The starting design is an 87-residue helical minibinder for glutamyl-tRNA amidotransferase from Candidatus Shapirobacteria. Every structure and binding effect described here is a computed estimate that experiments would have to confirm.

Target sequence: MAILTQIENDLKTALKARDGTTVATVRVLLAEIRNQQIALHGSKDETLKDEHIVALVRQEIKKRREAIQLYQQGKRPELAEKEKKEMEILSKYLPQQISAEELEKVVKQAIKEAGAKDSRDFGKVMGVVMAKVKGKADGSQVAEIVKKSLEIFL

Starting design: SQDSIDRRYAKYKNDKYRYIDFLVKLEVKKREYEKAIAKGEDPDEIKKAIKELIKEAKSKGLGSPDKLEKELEKEFEKEIEEELEED

In silico complex, binder last:
Amino acid sequence: MAILTQIENDLKTALKARDGTTVATVRVLLAEIRNQQIALHGSKDETLKDEHIVALVRQEIKKRREAIQLYQQGKRPELAEKEKKEMEILSKYLPQQISAEELEKVVKQAIKEAGAKDSRDFGKVMGVVMAKVKGKADGSQVAEIVKKSLEIFL
Amino acid sequence: SQDSIDRRYAKYKNDKYRYIDFLVKLEVKKREYEKAIAKGEDPDEIKKAIKELIKEAKSKGLGSPDKLEKELEKEFEKEIEEELEED
Repeated sequence: MAILTQIENDLKTALKARDGTTVATVRVLLAEIRNQQIALHGSKDETLKDEHIVALVRQEIKKRREAIQLYQQGKRPELAEKEKKEMEILSKYLPQQISAEELEKVVKQAIKEAGAKDSRDFGKVMGVVMAKVKGKADGSQVAEIVKKSLEIFL
Repeated sequence: SQDSIDRRYAKYKNDKYRYIDFLVKLEVKKREYEKAIAKGEDPDEIKKAIKELIKEAKSKGLGSPDKLEKELEKEFEKEIEEELEED
């Protein structure tokens, strides 16, 4: 089932459940999807592929994460909690993520397959890992684990 | 229309982020001002920065997004009533 269809169905469900937080969050996401459709295709009529929608979802989560930090700096934890709830809602549309333990195993195998010996091989190892995980891990998380793993073996 | 409603939610969220960013920047400068006074330092540059923040917010029309929020709450209630009637 296409992610856009799931988002649209969730909006209807949230309206019936009077879940205002989900409705507001999903409507913002739908607006951003339409903007991206225009930017890529020049028309609202062509739907985005799931991979582009997932990228937008990650961007929307990042915006909320940054807002949380800002609200904490301003000593507004109640506003930060609202953003956290919106992040949880958005996370439903991400593909199932690989566990940190499994990711560490994939990174160790990739180091062996790439013949990596030091930090200069970072890009080589990253390429192997990203091909293996196929979007089930956040690229920044993968980079952190690869960097640490090359540091330990050196 | 649904497209129009979605865009109003996005506008509300953006306006809220801009307003809160202004409030946090103002609070940080107010704390800097208080620290400068406590240390006996000249606060003139801090006072100038506070005045510029407020002036910029006014010139850009930054204010509480309460009006837009209330409009969206009314639309939310209307959508619920329409959905229940269809069922």

The binder lays its first helix across a mostly helical face of the target. At one end, binder Asp3 and Asp6 pair with target arginines. Farther along, binder Tyr17, Ile20 and Val24 meet the stretch from target Ala67 to Gly74. The binder's third helix adds Phe76 and acidic side chains near target Arg18 and Arg27.

## Design 1: position 7

Changing binder Arg7 to Gln improves predicted binding. The arginine sits close to target Lys44, positive charge beside positive charge, whereas the neutral glutamine hydrogen-bonds to target Asn35. Trading a likely repulsion for a polar contact probably explains the gain. Gln7 is carried forward.

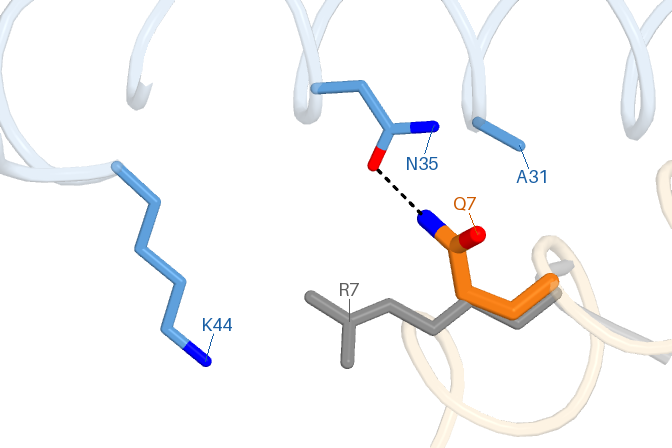
Arg7 to Gln near target Ala31, Asn35 and Lys44, with the old side chain in gray, the new one in orange and target residues in blue. In every panel, a dashed line is a polar contact in that particular model; a bond that most other predictions lack is treated as absent in the text.

## Design 2: positions 6 and 16

With binder Asp6 to Thr and Lys16 to Arg, predicted binding is sharply reduced, and the model finds no reliable placement for the binder. Asp6 lies against target Arg27 and Ala31 and forms a salt bridge with that arginine, which threonine cannot do. Arg16 retains the positive charge that Lys16 holds near target Lys82. Either change could contribute, and neither is kept.

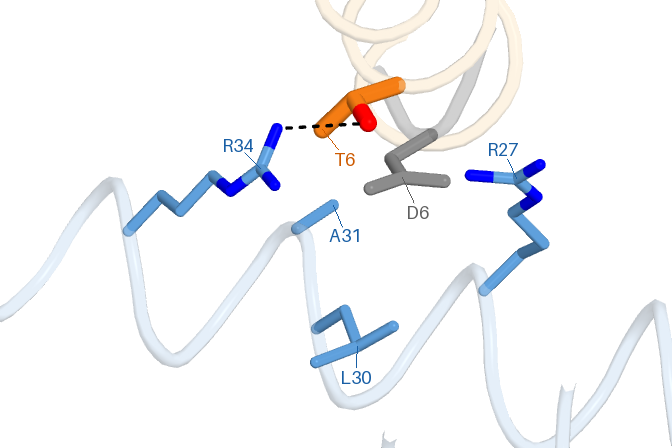
Asp6 to Thr, with target Arg27, Leu30, Ala31 and Arg34.

## Design 3: positions 10 and 87

Binder Ala10 to Tyr, together with Asp87 to Glu, reduces predicted binding. Ala10 only grazes the target, while tyrosine rests against target Ala31 and Glu32 and hydrogen-bonds to the latter. At the binder's tail, Glu87 loses the salt bridge to target Lys16. The added contacts do not make a better design, and the pair is dropped.

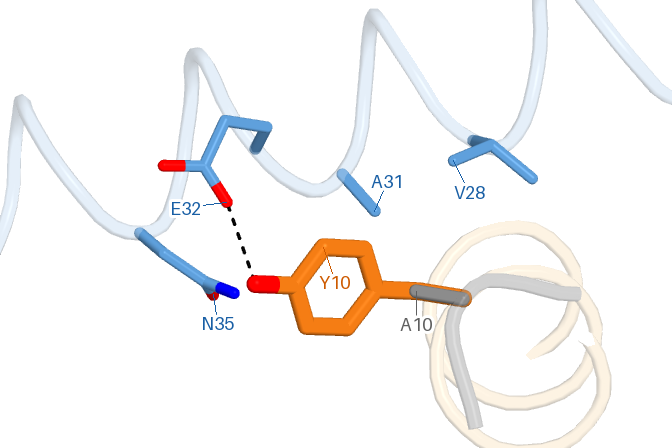
Ala10 to Tyr, with target Val28, Ala31, Glu32 and Asn35.

## Design 4: positions 5 and 20

Predicted binding is reduced when the binder takes Ile5 to Val and Ile20 to Ala. Val5 still touches target Arg27, and Ala20 meets target Leu70 as well as Tyr71. Nearby contacts rearrange, with binder Tyr17 leaving target Glu83 and touching Lys63. Both substitutions shrink a hydrophobic side chain, so less buried surface is a plausible cause.

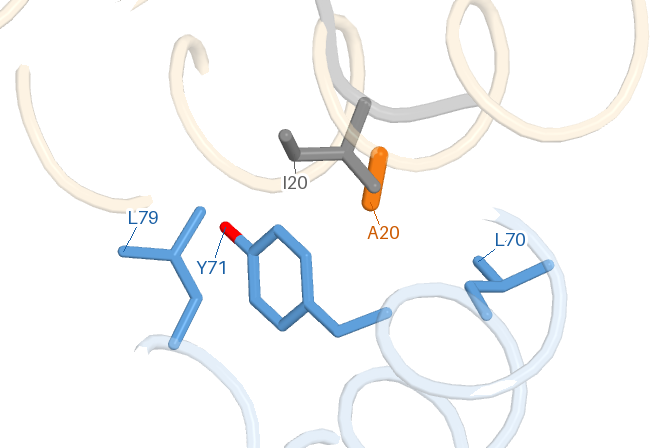
Ile20 to Ala, with target Leu70, Tyr71 and Leu79.

## Design 5: positions 6 and 24

Pairing binder Asp6 to Thr with Val24 to Ile reduces predicted binding. Thr6 touches target Arg27 but has no salt bridge, and Ile24 meets target Glu66 instead of Leu70. The whole binder shifts, gaining some polar contacts while losing the hydrogen bond from Gln7 to target Asn35. Threonine at position 6 is now common to two setbacks, though never tested alone.

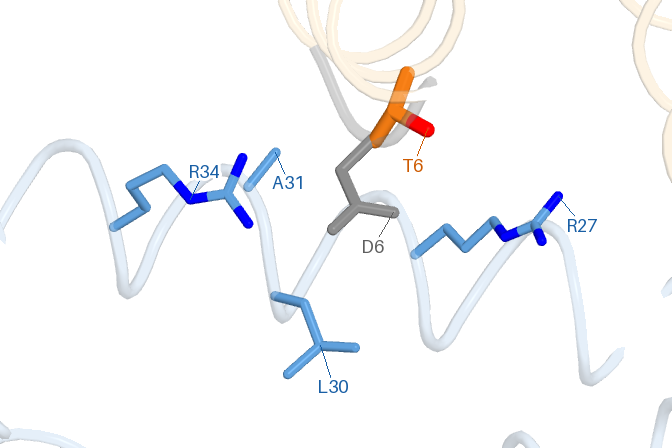
Asp6 to Thr beside target Arg27, Leu30, Ala31 and Arg34.

## Design 6: position 87

On its own, binder Asp87 to Glu leaves predicted binding essentially unchanged. The salt bridge to target Lys16 disappears, so this link from the terminal loop seems dispensable. That makes Tyr10 the likelier cause of the loss in design 3. The best design so far is still design 1.

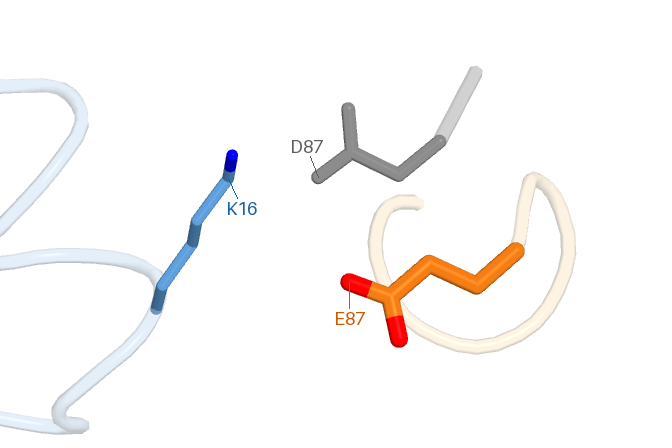
Asp87 to Glu, with target Lys16.

## Design 7: positions 17 and 31

Binder Tyr17 to Leu and Arg31 to Asp together reduce predicted binding greatly, leaving no trustworthy bound arrangement. Tyr17 lies against target Ala67 and hydrogen-bonds to target Glu83, and leucine has neither its ring nor its hydroxyl. Aspartate at 31 might seem a good partner for target Lys75, but it cannot donate the hydrogen bond that Arg31 gives to the backbone of target Gln73. The two effects cannot be separated here.

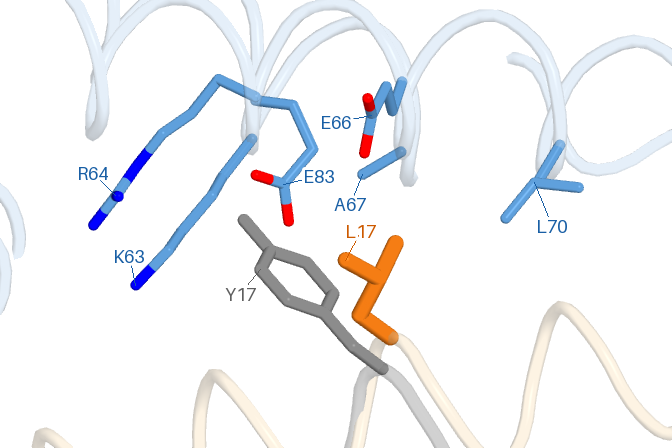
Tyr17 to Leu, with target Lys63, Arg64, Glu66, Ala67, Leu70 and Glu83.

## Design 8: positions 6 and 76

This design changes binder Asp6 to Glu and Phe76 to Gln, and predicted binding is reduced. Glu6 keeps its charge but loses the salt bridge to target Arg27, and binder Gln2 stops hydrogen-bonding to that residue too. The ring of Phe76 covers target Leu15, Arg18, Gly20 and Val23, of which glutamine reaches only Val23. A flexible polar side chain is probably a poor cover for this largely nonpolar patch.

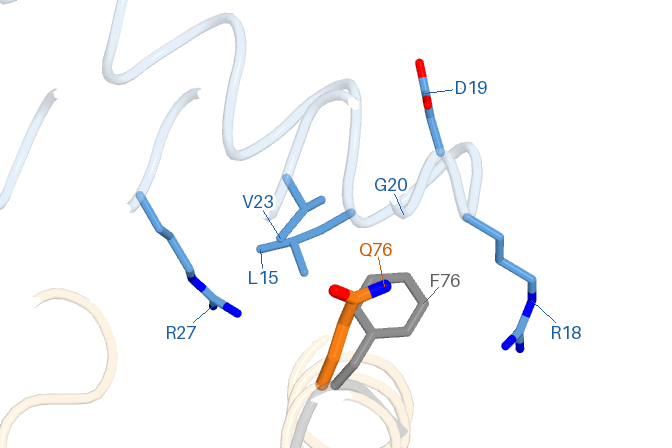
Phe76 to Gln, with target Leu15, Arg18, Asp19, Gly20, Val23 and Arg27.

## Design 9: positions 83 and 87

A large reduction in predicted binding follows binder Glu83 to Pro with Asp87 to Glu. Both original residues contact target Lys16, and the variant cannot be placed with confidence. Since Glu87 alone is tolerated, proline is the main suspect. It lacks the backbone NH needed for helical hydrogen bonding and may distort the end of the third helix.

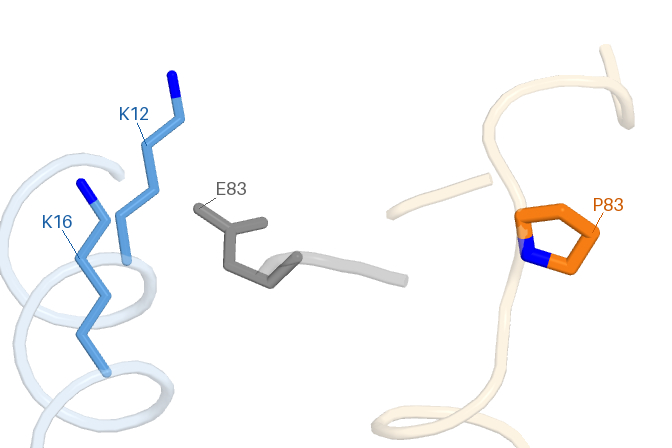
Glu83 to Pro, laid onto the earlier design's pose, with target Lys12 and Lys16.

## Design 10: position 9

Switching binder Tyr9 to His reduces predicted binding. Both rings sit against target Ala24 and Arg27, so the contacts alone do not explain the result. The smaller, more polar histidine may simply cover that surface less well.

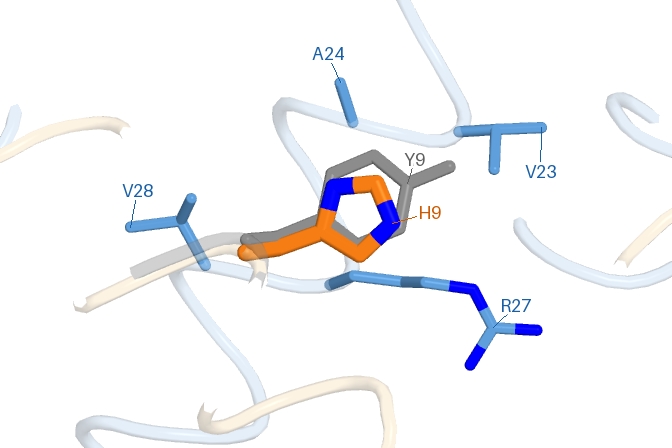
Tyr9 to His, with target Val23, Ala24, Arg27 and Val28.

## Design 11: position 31

Predicted binding is about the same after binder Arg31 to Gln. Glutamine rests against target Lys75 without a like charge, but gives up the hydrogen bond to the backbone of target Gln73. These effects may cancel. Arg31 stays, though the position appears not to require arginine.

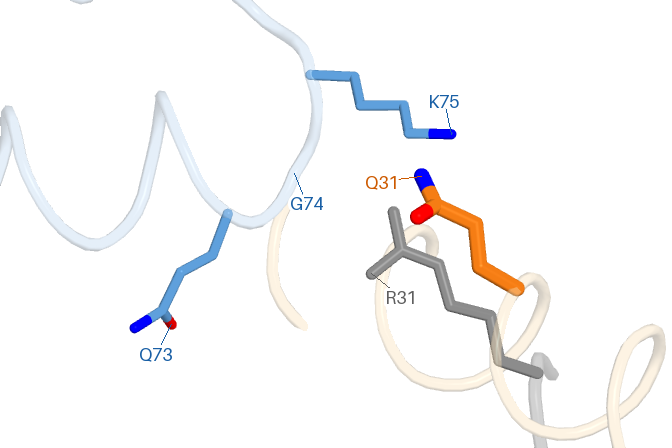
Arg31 to Gln, with target Gln73, Gly74 and Lys75.

## Design 12: positions 6 and 76

Combining binder Asp6 to Glu with Phe76 to Lys reduces predicted binding, and the binder's placement becomes uncertain. As in design 8, a longer side chain replaces Asp6 and the aromatic ring at 76 is gone. Lysine could also bring positive charge close to target Arg18. Because both designs include Glu6, neither isolates the cost of losing phenylalanine.

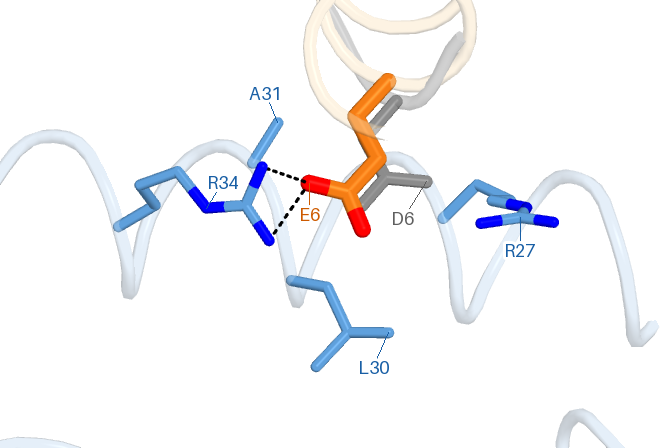
Asp6 to Glu, with target Arg27, Leu30, Ala31 and Arg34.

## Design 13: positions 6 and 28

With binder Asp6 to Asn and Val28 to Ile, predicted binding is improved. Asparagine is nearly the same shape as aspartate and stays against target Arg27 and Ala31, replacing the salt bridge with a hydrogen bond. Ile28 just brushes target Gln73, where valine has no lasting contact.

Neither substitution can take sole credit. Still, neutral Asn fits a better design while charged Glu does not, suggesting that geometry matters more than charge at position 6. Both changes join Gln7 in the best design so far.

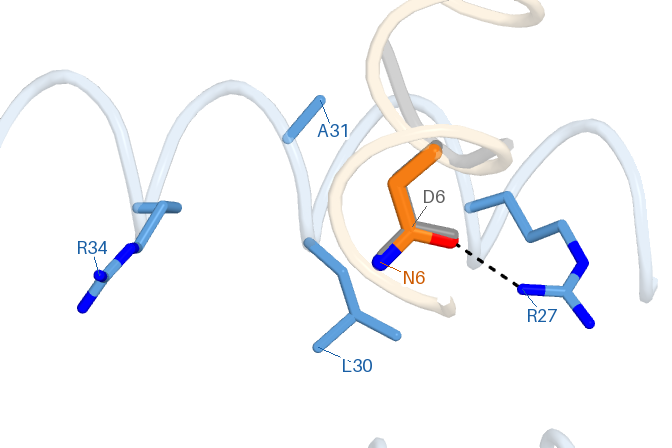
Asp6 to Asn, with target Arg27, Leu30, Ala31 and Arg34.

## Design 14: positions 3 and 21

Binder Asp3 to Glu, along with Asp21 to Thr, improves predicted binding. Glu3 preserves the salt bridge to target Arg34. Where Asp21 hardly reaches target Leu70, threonine nestles against Leu70 and Tyr71, which plausibly suit its methyl group better than a carboxylate.

Binder Gln7 also settles against target Ala31 and binder Ile20 against target Leu79, while Tyr17 again parts from target Glu83. Closer packing may explain the gain, though the substitutions are only tested together. Both are carried forward.

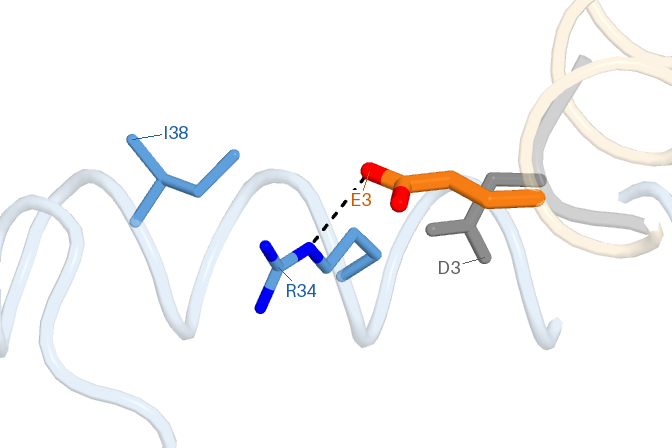
Asp3 to Glu, with target Arg34 and Ile38.

## Design 15: position 46

Changing binder Ile46 to Leu reduces predicted binding. This position is in the second helix, and neither side chain makes steady contact with the target. Yet the salt bridge from binder Glu27 to target Arg76 is lost, perhaps through a subtle change in how the binder's helices fit together. Ile46 stays.

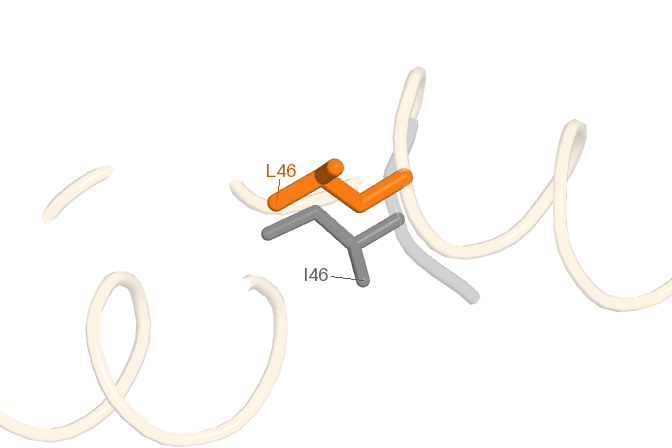
Ile46 to Leu, with no target residue close enough to be drawn.

## What this target wants

Design 14 is the best overall, carrying Asp3 to Glu, Asp6 to Asn, Arg7 to Gln, Asp21 to Thr and Val28 to Ile. Its predicted binding is greatly improved over the start, and its interface is modelled with confidence.

Final design: SQESINQRYAKYKNDKYRYITFLVKLEIKKREYEKAIAKGEDPDEIKKAIKELIKEAKSKGLGSPDKLEKELEKEFEKEIEEELEED

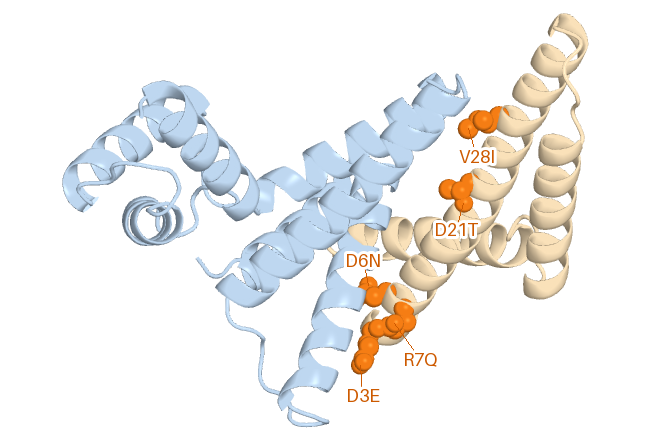
The final complex, with the target in pale blue, the binder in pale orange and side chains that differ from the start as orange spheres.

Near the start of the first helix, the predictions favor an acid at binder position 3 for target Arg34, a short hydrogen-bonding side chain at 6 for target Arg27, and neutral glutamine at 7 for target Asn35. Tyrosine is preferred to histidine at 9.

Farther along, they favor side chains with nonpolar surface. Binder Tyr17 meets target Ala67, while Ile20, Thr21 and Val24 gather around target Leu70 and Tyr71, and Ile28 reaches Gln73 and Gly74. On the third helix, the best design keeps Phe76 over the patch around target Leu15 and Val23, with Glu77 and Glu79 pairing with target Arg18 and Arg27. Binder positions 31 and 87 allow some freedom.

The predictions argue against arginine at 7, leucine at 46 and, from paired changes, threonine or glutamate at 6, a bulky ring at 10, smaller side chains at 5 and 20, polar replacements at 76 and proline in the third helix.